# Substitutions in a minibinder against an AMP-binding enzyme C-terminal domain

The starting design was a helical minibinder of 76 residues that laid its first two helices across strands and loops of the target, an AMP-binding enzyme C-terminal domain-containing protein from Bilateria. All structures and binding outcomes described here were computed, not measured.

Target sequence: MLKVDYHDAVFVVGALDETLILRGMRYHPIDIENSVMRAHKRIAECAVFTWTNLLVVVAELDGPETEALDLVALITNTVLEEHHLIVGIVVIADPGTVPINSRGEKQRMHLRDGFLADQLDPIYVAYNM

Starting binder sequence: SKLAILIAFLNLMLTRLRKAKDLDKALRIASTIIDTLAKQANSYSPEERRIFDEVSPEVLERIREIIRAIEERESQ

Predicted structure:
């Protein structure tokens, strides 16, 4: 069992518009997600959230699992170049992993809860910090 | 702290490793954990490095135990 004293607060602020707060700055998840979606045609869906002050990107890979590592690098570089943000964790998952309600709205906090509870069954998880 | 965040991540990954459905997936998860530990080895202050040096072998032993259990399951 790993034991840790957590000295840093986890700042995940789900404002009404799901604004992300990283290092005291506000970001809009949709802008980051759109950049990622544009980067590769095999990314079927993308959602972002924060955990322990890290930006987490969940991307659905519609393609062979062997492409997952290339997607990690592509996603990380795209977000750094376009938003000047370091992606702390990249999660590559199967299509349908990002929950979307009947209004077409991504349920980012449900996704975060599922990730932390090990309910997503991702193809690959990368730690970039 | 940076080390506290790493340990939270390692706990998540060990949980994923314990639940891996087959050896191929388990080895990929284990490889990610091992590579992460290697990348992090020189990233900490002296106080945190002591803790890291205690944690890293424990994580590696836990990986070994889990992989061995999965190998035994799949050989049946």

On binder helix 1, I5, A8, F9, L12 and M13 covered a largely hydrophobic surface formed by target W51, T52, L54, I89, L116, V125 and Y127. Binder R16 and K19 met the target loop around D118. On helix 2, K25 and R28 formed salt bridges with target D121 and E65, respectively, while Q40 reached the target's C-terminal end.

Each round tested one substitution in the best binder so far, called the incumbent. A substitution was carried forward only if it improved predicted binding.

## 1. E58D

E58D shortened an acidic side chain on binder helix 3 that had only grazed target M1. This form of the binder was predicted to grip the target about as tightly, and the starting design remained the incumbent.

D58 made no consistent contact. Target D118 lost its contacts with binder T15 and K19 but gained a salt bridge with binder R16, changes that may have offset one another.

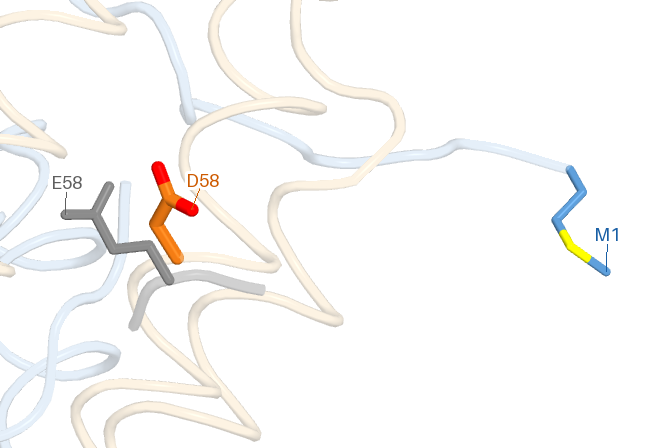
E58D near target M1, with the old side chain in gray, the new one in orange and the target in blue. In every panel, a dashed line is a polar contact in that particular model; some don't hold up in repeat predictions, and the text doesn't count them.

## 2. L14G

L14G removed a helix 1 side chain that had brushed target L2. The variant's predicted grip was looser than before.

The binder could not be placed on the target with confidence. Because the leucine had made so little contact, the cost may have arisen within the binder, as glycine tends to destabilize helices.

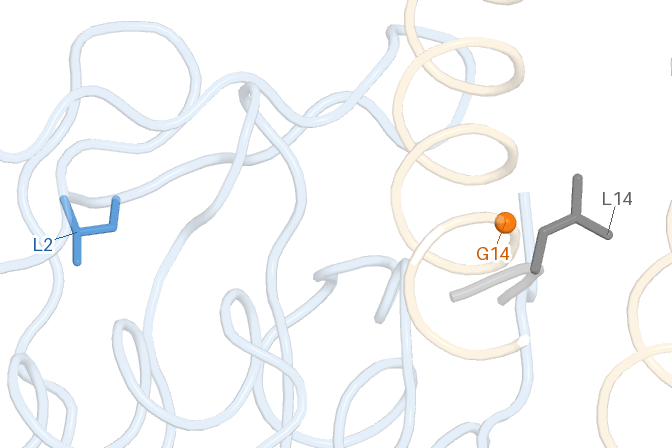
The L14G substitution, shown with target L2.

## 3. K39M

K39M replaced a helix 2 lysine that had no persistent contact with the target. The binder with K39M was modelled as a hit comparable to the incumbent, and the change was not kept.

M39 only skimmed target Y127, probably burying too little surface to matter.

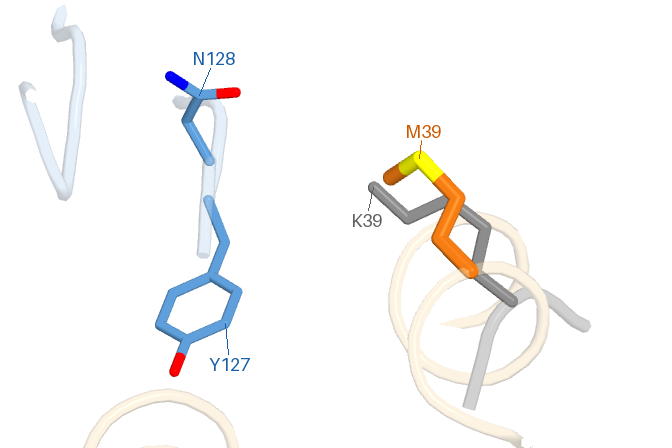
K39M beside target Y127 and N128.

## 4. I7F

I7F put an aromatic ring on helix 1, where the isoleucine had rested against target V4. By the model's reckoning, the variant was about as good a binder as the incumbent, which stayed in place.

F7 found no stable partner on the target. The contact with target V4 therefore appeared dispensable.

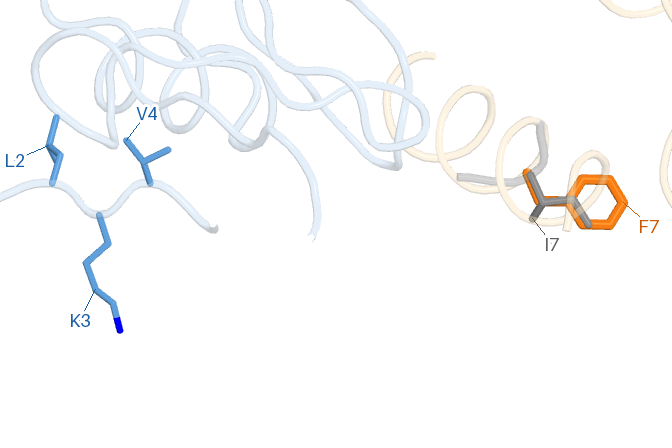
I7F with target L2, K3 and V4.

## 5. L12E

L12E exchanged a helix 1 leucine, seated against target W51 and L116, for glutamate. This form was predicted to grip the target far less tightly.

No reliable binding arrangement emerged. In the original arrangement, the carboxylate would have had to shed water to sit among nonpolar side chains, a likely reason for the large loss.

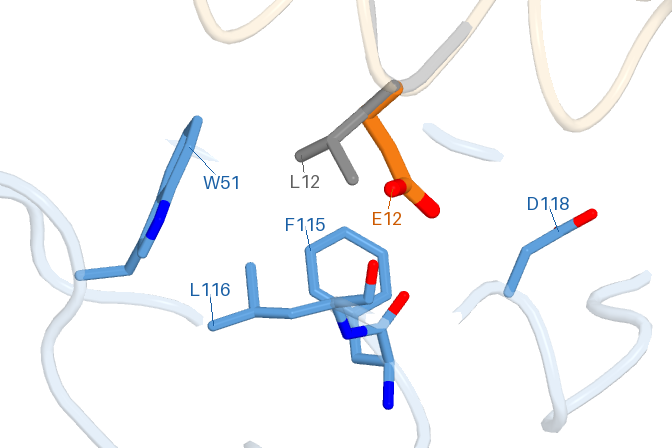
L12E laid onto the earlier design's pose, with target W51, F115, L116 and D118.

## 6. T32N

T32N introduced an amide on helix 2, where threonine had made only glancing contact with target Y124 and V125. The variant's predicted grip was tighter than before, and it became the incumbent.

N32 lay against target Y124 and hydrogen-bonded to the backbone of target V125. Asparagine carries its polar atoms farther out than threonine does, which apparently brought them within reach of this strand.

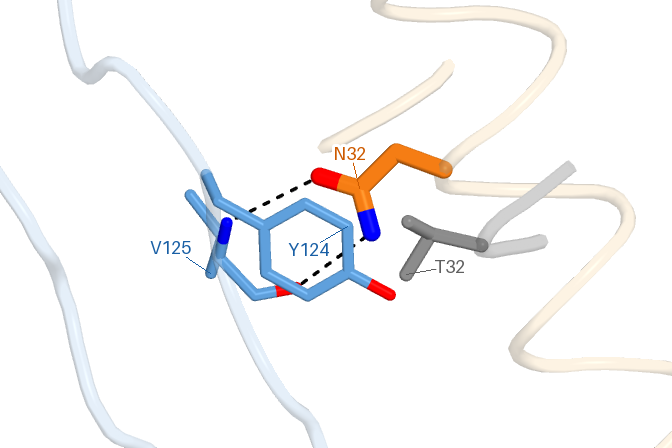
T32N next to target Y124 and V125.

## 7. N32R

N32R replaced the new asparagine, which had engaged target Y124 and the V125 backbone, with arginine. The binder with N32R was computed to be a far weaker hit than the incumbent.

It adopted a different pose, with R32 in only faint contact with target V125 and Y127. The long, charged side chain probably could not fit where the compact amide had bonded.

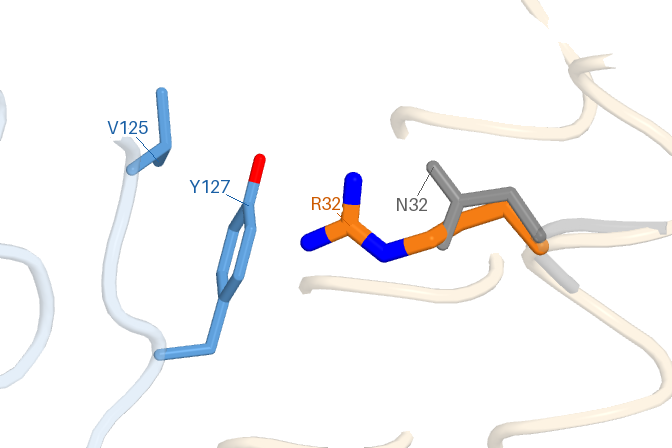
N32R with target V125 and Y127, the old binder laid onto the new pose.

## 8. Q40N

Q40N shortened a helix 2 amide that had leaned on target Y127 and hydrogen-bonded to the backbone of target M129. By the model's reckoning, the variant was a much weaker binder than the incumbent.

N40 still met target Y127, but the hydrogen bond was gone. With the functional group unchanged, the loss of one methylene's reach was the likely cause.

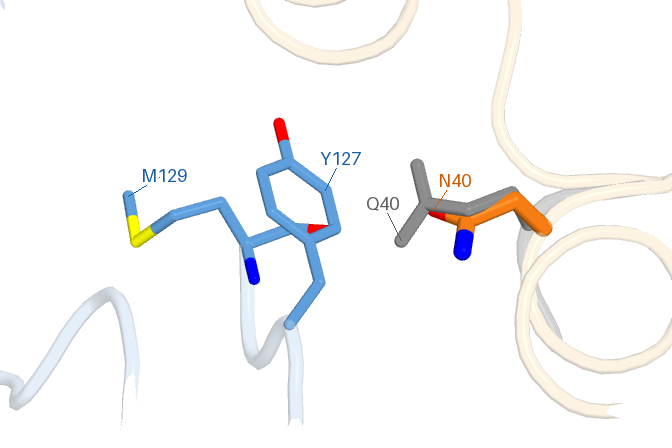
Q40N alongside target Y127 and M129.

## 9. R16M

R16M placed methionine on helix 1, where arginine had lain against target D118 and P122. This form was predicted to grip the target less tightly.

M16 retained the contact with target P122 but not with D118. Methionine could plausibly mimic the nonpolar stem of arginine, but it offered no positive charge to this acidic loop.

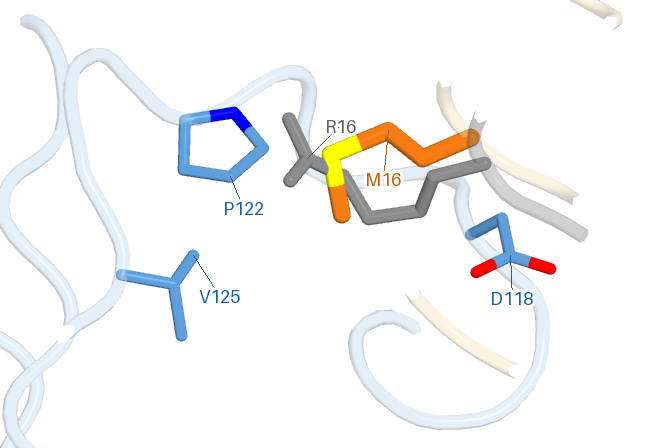
R16M with target D118, P122 and V125.

## 10. F9D

F9D substituted aspartate for a helix 1 ring that had sat among target W51, I89, V125 and Y127. The variant's predicted grip was far looser than before.

Its placement on the target was uncertain. As with L12E, the likely explanation was a loss of hydrophobic packing, compounded by a charge facing a nonpolar surface.

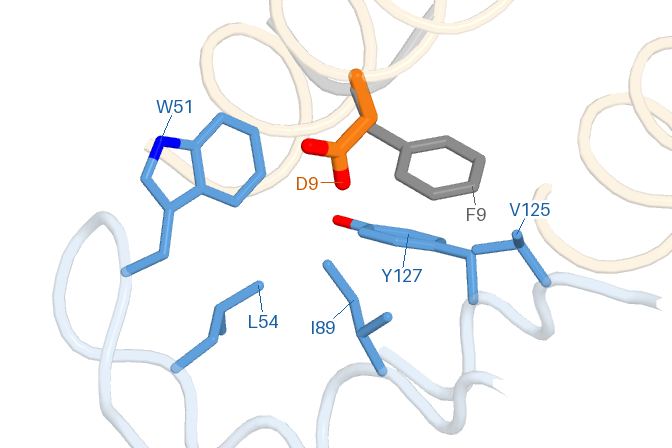
F9D laid onto the earlier design's pose, with target W51, L54, I89, V125 and Y127.

## 11. S43K

S43K lengthened a binder loop residue that had made no lasting contact with the target. The binder with S43K was modelled as a stronger hit and became the incumbent, now carrying T32N and S43K.

K43 hydrogen-bonded to the backbone of target M129, probably because lysine spanned a gap that serine could not. Since M129 ended the modelled target chain, attraction to the terminal carboxylate may also have helped.

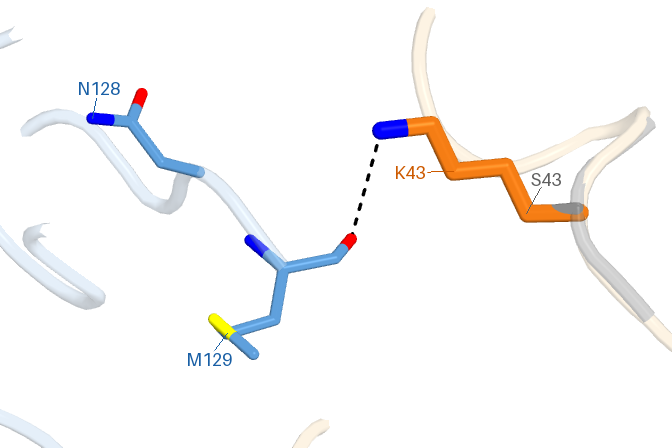
S43K near target N128 and M129.

## 12. M13I

M13I exchanged one hydrophobic residue for another on helix 1, where methionine had pressed against target V125. By the model's reckoning, the variant was a far weaker binder than the incumbent.

I13 also met target V125, so the contacts did not explain the loss. Possibly the β-branched isoleucine fitted poorly in a space that suited flexible methionine.

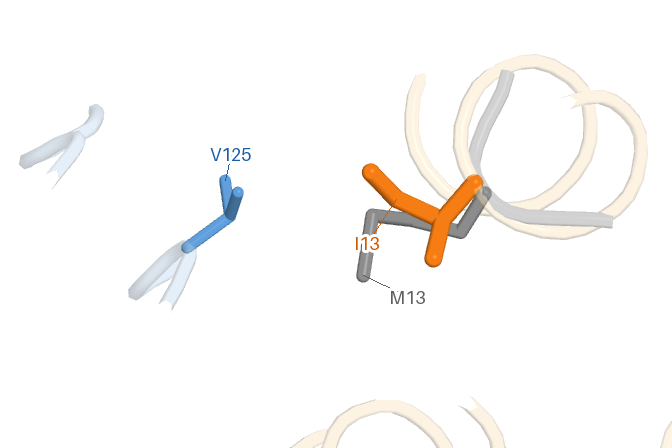
M13I beside target V125.

## 13. Q40W

Q40W put tryptophan in place of the glutamine that had contacted target Y127 and bonded to the M129 backbone. This form was predicted to grip the target much less tightly.

The pose shifted, and W40 spread over target Y127, N128 and M129. Binder K39 gained a hydrogen bond to the backbone of target Y127, but binder positions 40 and 43 lost theirs to target M129. The broader packing apparently could not make up for those bonds.

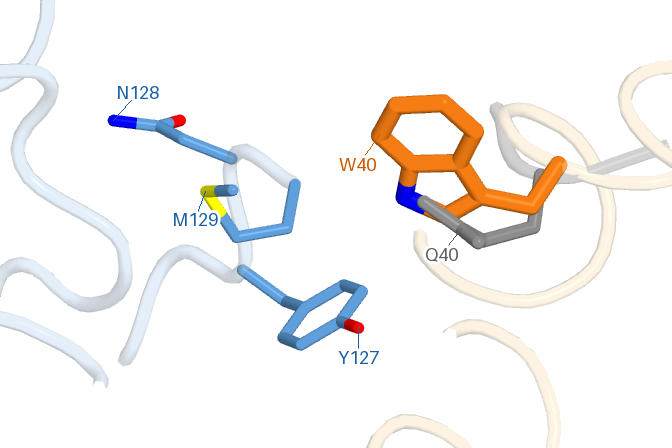
Q40W with target Y127, N128 and M129.

## 14. L6F

L6F enlarged a helix 1 residue that had rested on target Y127. The variant's predicted grip was tighter than before, and L6F joined T32N and S43K in the incumbent.

F6 kept the same partner, while binder I5 and T36 lost contact with it. An aromatic ring may have matched the tyrosine better than those smaller side chains had, although the contacts alone did not establish this.

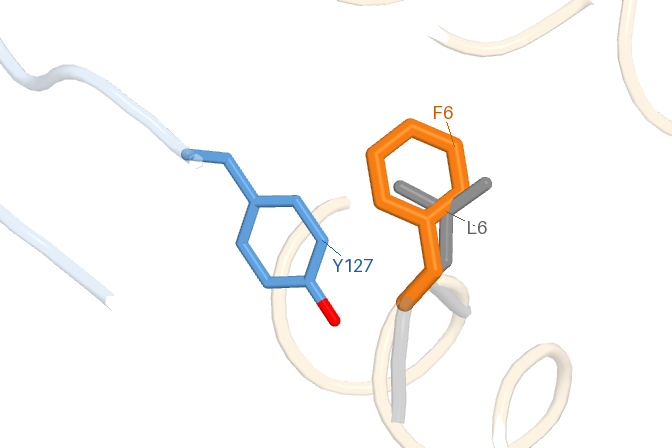
L6F next to target Y127.

## 15. N32F

N32F replaced the asparagine lying against target Y124 and bonded to the V125 backbone with phenylalanine. The binder with N32F was computed to be a far weaker hit than the incumbent.

F32 still met target Y124, but its ring could not form the backbone hydrogen bond. Binder K25 also lost a bond to the backbone of target P122, although binder T36 regained contact with target Y127. The result suggested that polar bonding mattered more here than nonpolar bulk.

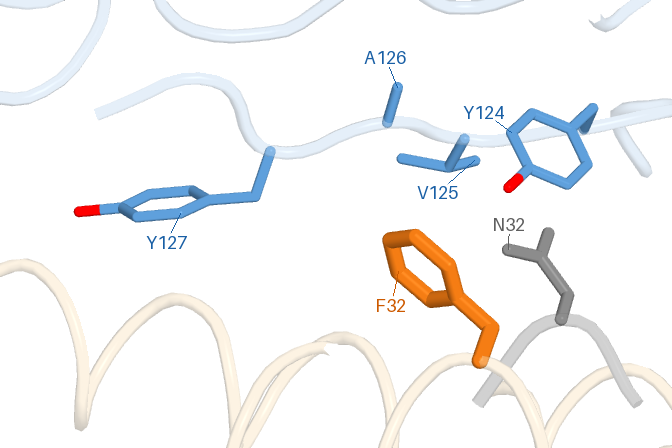
N32F with target Y124, V125, A126 and Y127.

## 16. Q40N

Q40N was tested on the incumbent that now included S43K and L6F, where the glutamine still engaged target Y127 and the M129 backbone. By the model's reckoning, the variant was a far weaker binder.

As in round 8, N40 kept the tyrosine contact and lost the hydrogen bond. The addition of binder K43 had evidently not made the glutamine redundant.

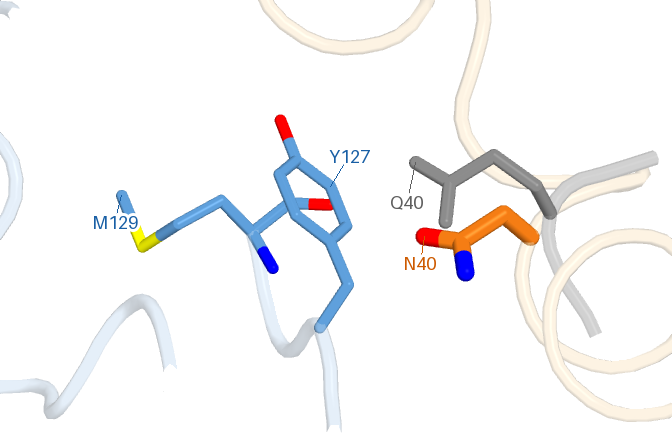
The Q40N substitution, shown with target Y127 and M129.

## 17. K19N

K19N put a short, neutral amide on helix 1, where lysine had lain against target D118. This form was predicted to grip the target more tightly and became the incumbent.

N19 hydrogen-bonded to target D118. The lysine's original salt bridge had been absent from the preceding incumbent, so the gain probably came from replacing a simple contact with a directional bond from a less flexible side chain.

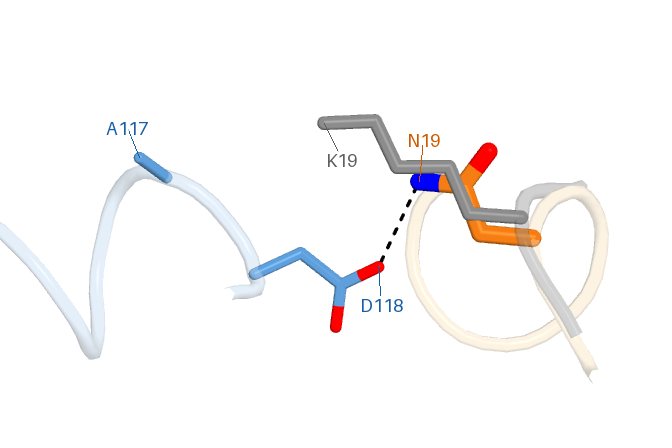
K19N near target A117 and D118.

## 18. N32T

N32T restored the starting threonine in place of an asparagine that by now lay against target Y124 and hydrogen-bonded to both it and the V125 backbone. The variant's predicted grip was far looser than before, and N32 was retained.

T32 touched target Y124 but made neither bond. The pose moved, separating binder I5 from target T52 and binder F9 from target W51. The asparagine thus appeared to help position helix 1 as well as its own helix.

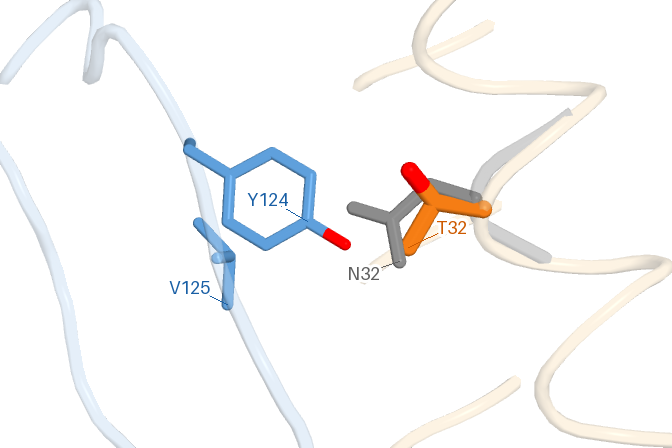
N32T with target Y124 and V125, the old binder laid onto the new pose.

## Final design and target preferences

The best design was the incumbent from round 17, which carried L6F, K19N, T32N and S43K. It was predicted to bind far better than the starting design, and its interface was modelled with confidence.

Final binder sequence: SKLAIFIAFLNLMLTRLRNAKDLDKALRIASNIIDTLAKQANKYSPEERRIFDEVSPEVLERIREIIRAIEERESQ

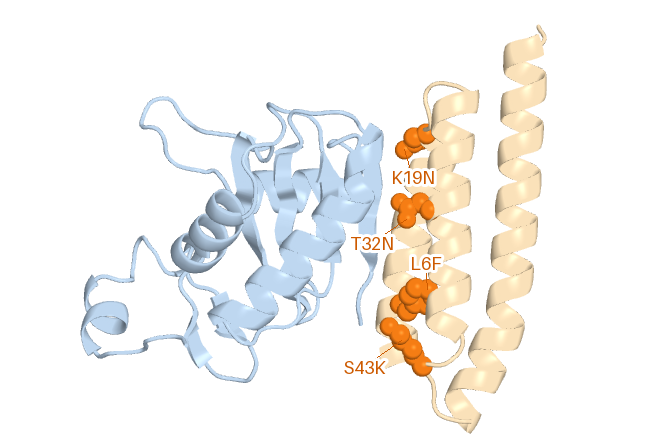
The final complex, with the target in pale blue, the binder in pale orange and the side chains that differ from the start as orange spheres.

The predictions favored a hydrophobic face on binder helix 1, with I5, A8, F9 and L12 covering the surface around target W51. They preferred phenylalanine to leucine at binder position 6, against target Y127, and methionine to isoleucine at position 13, against target V125.

Around that face, they favored polar side chains of the right reach, often bonded to the target's backbone: binder N32 to target V125, and binder Q40 and K43 to target M129. The target's acidic loop was best met by binder R16 and N19. Binder K25 and R28 kept their salt bridges with target D121 and E65, although neither was varied.

The predictions argued against acidic residues at binder positions 9 and 12, glycine at 14 and methionine at 16. They also disfavored threonine, arginine or phenylalanine at 32, and a shorter amide or bulky ring at 40. The substitutions tried at the peripheral positions 7, 39 and 58 made little predicted difference.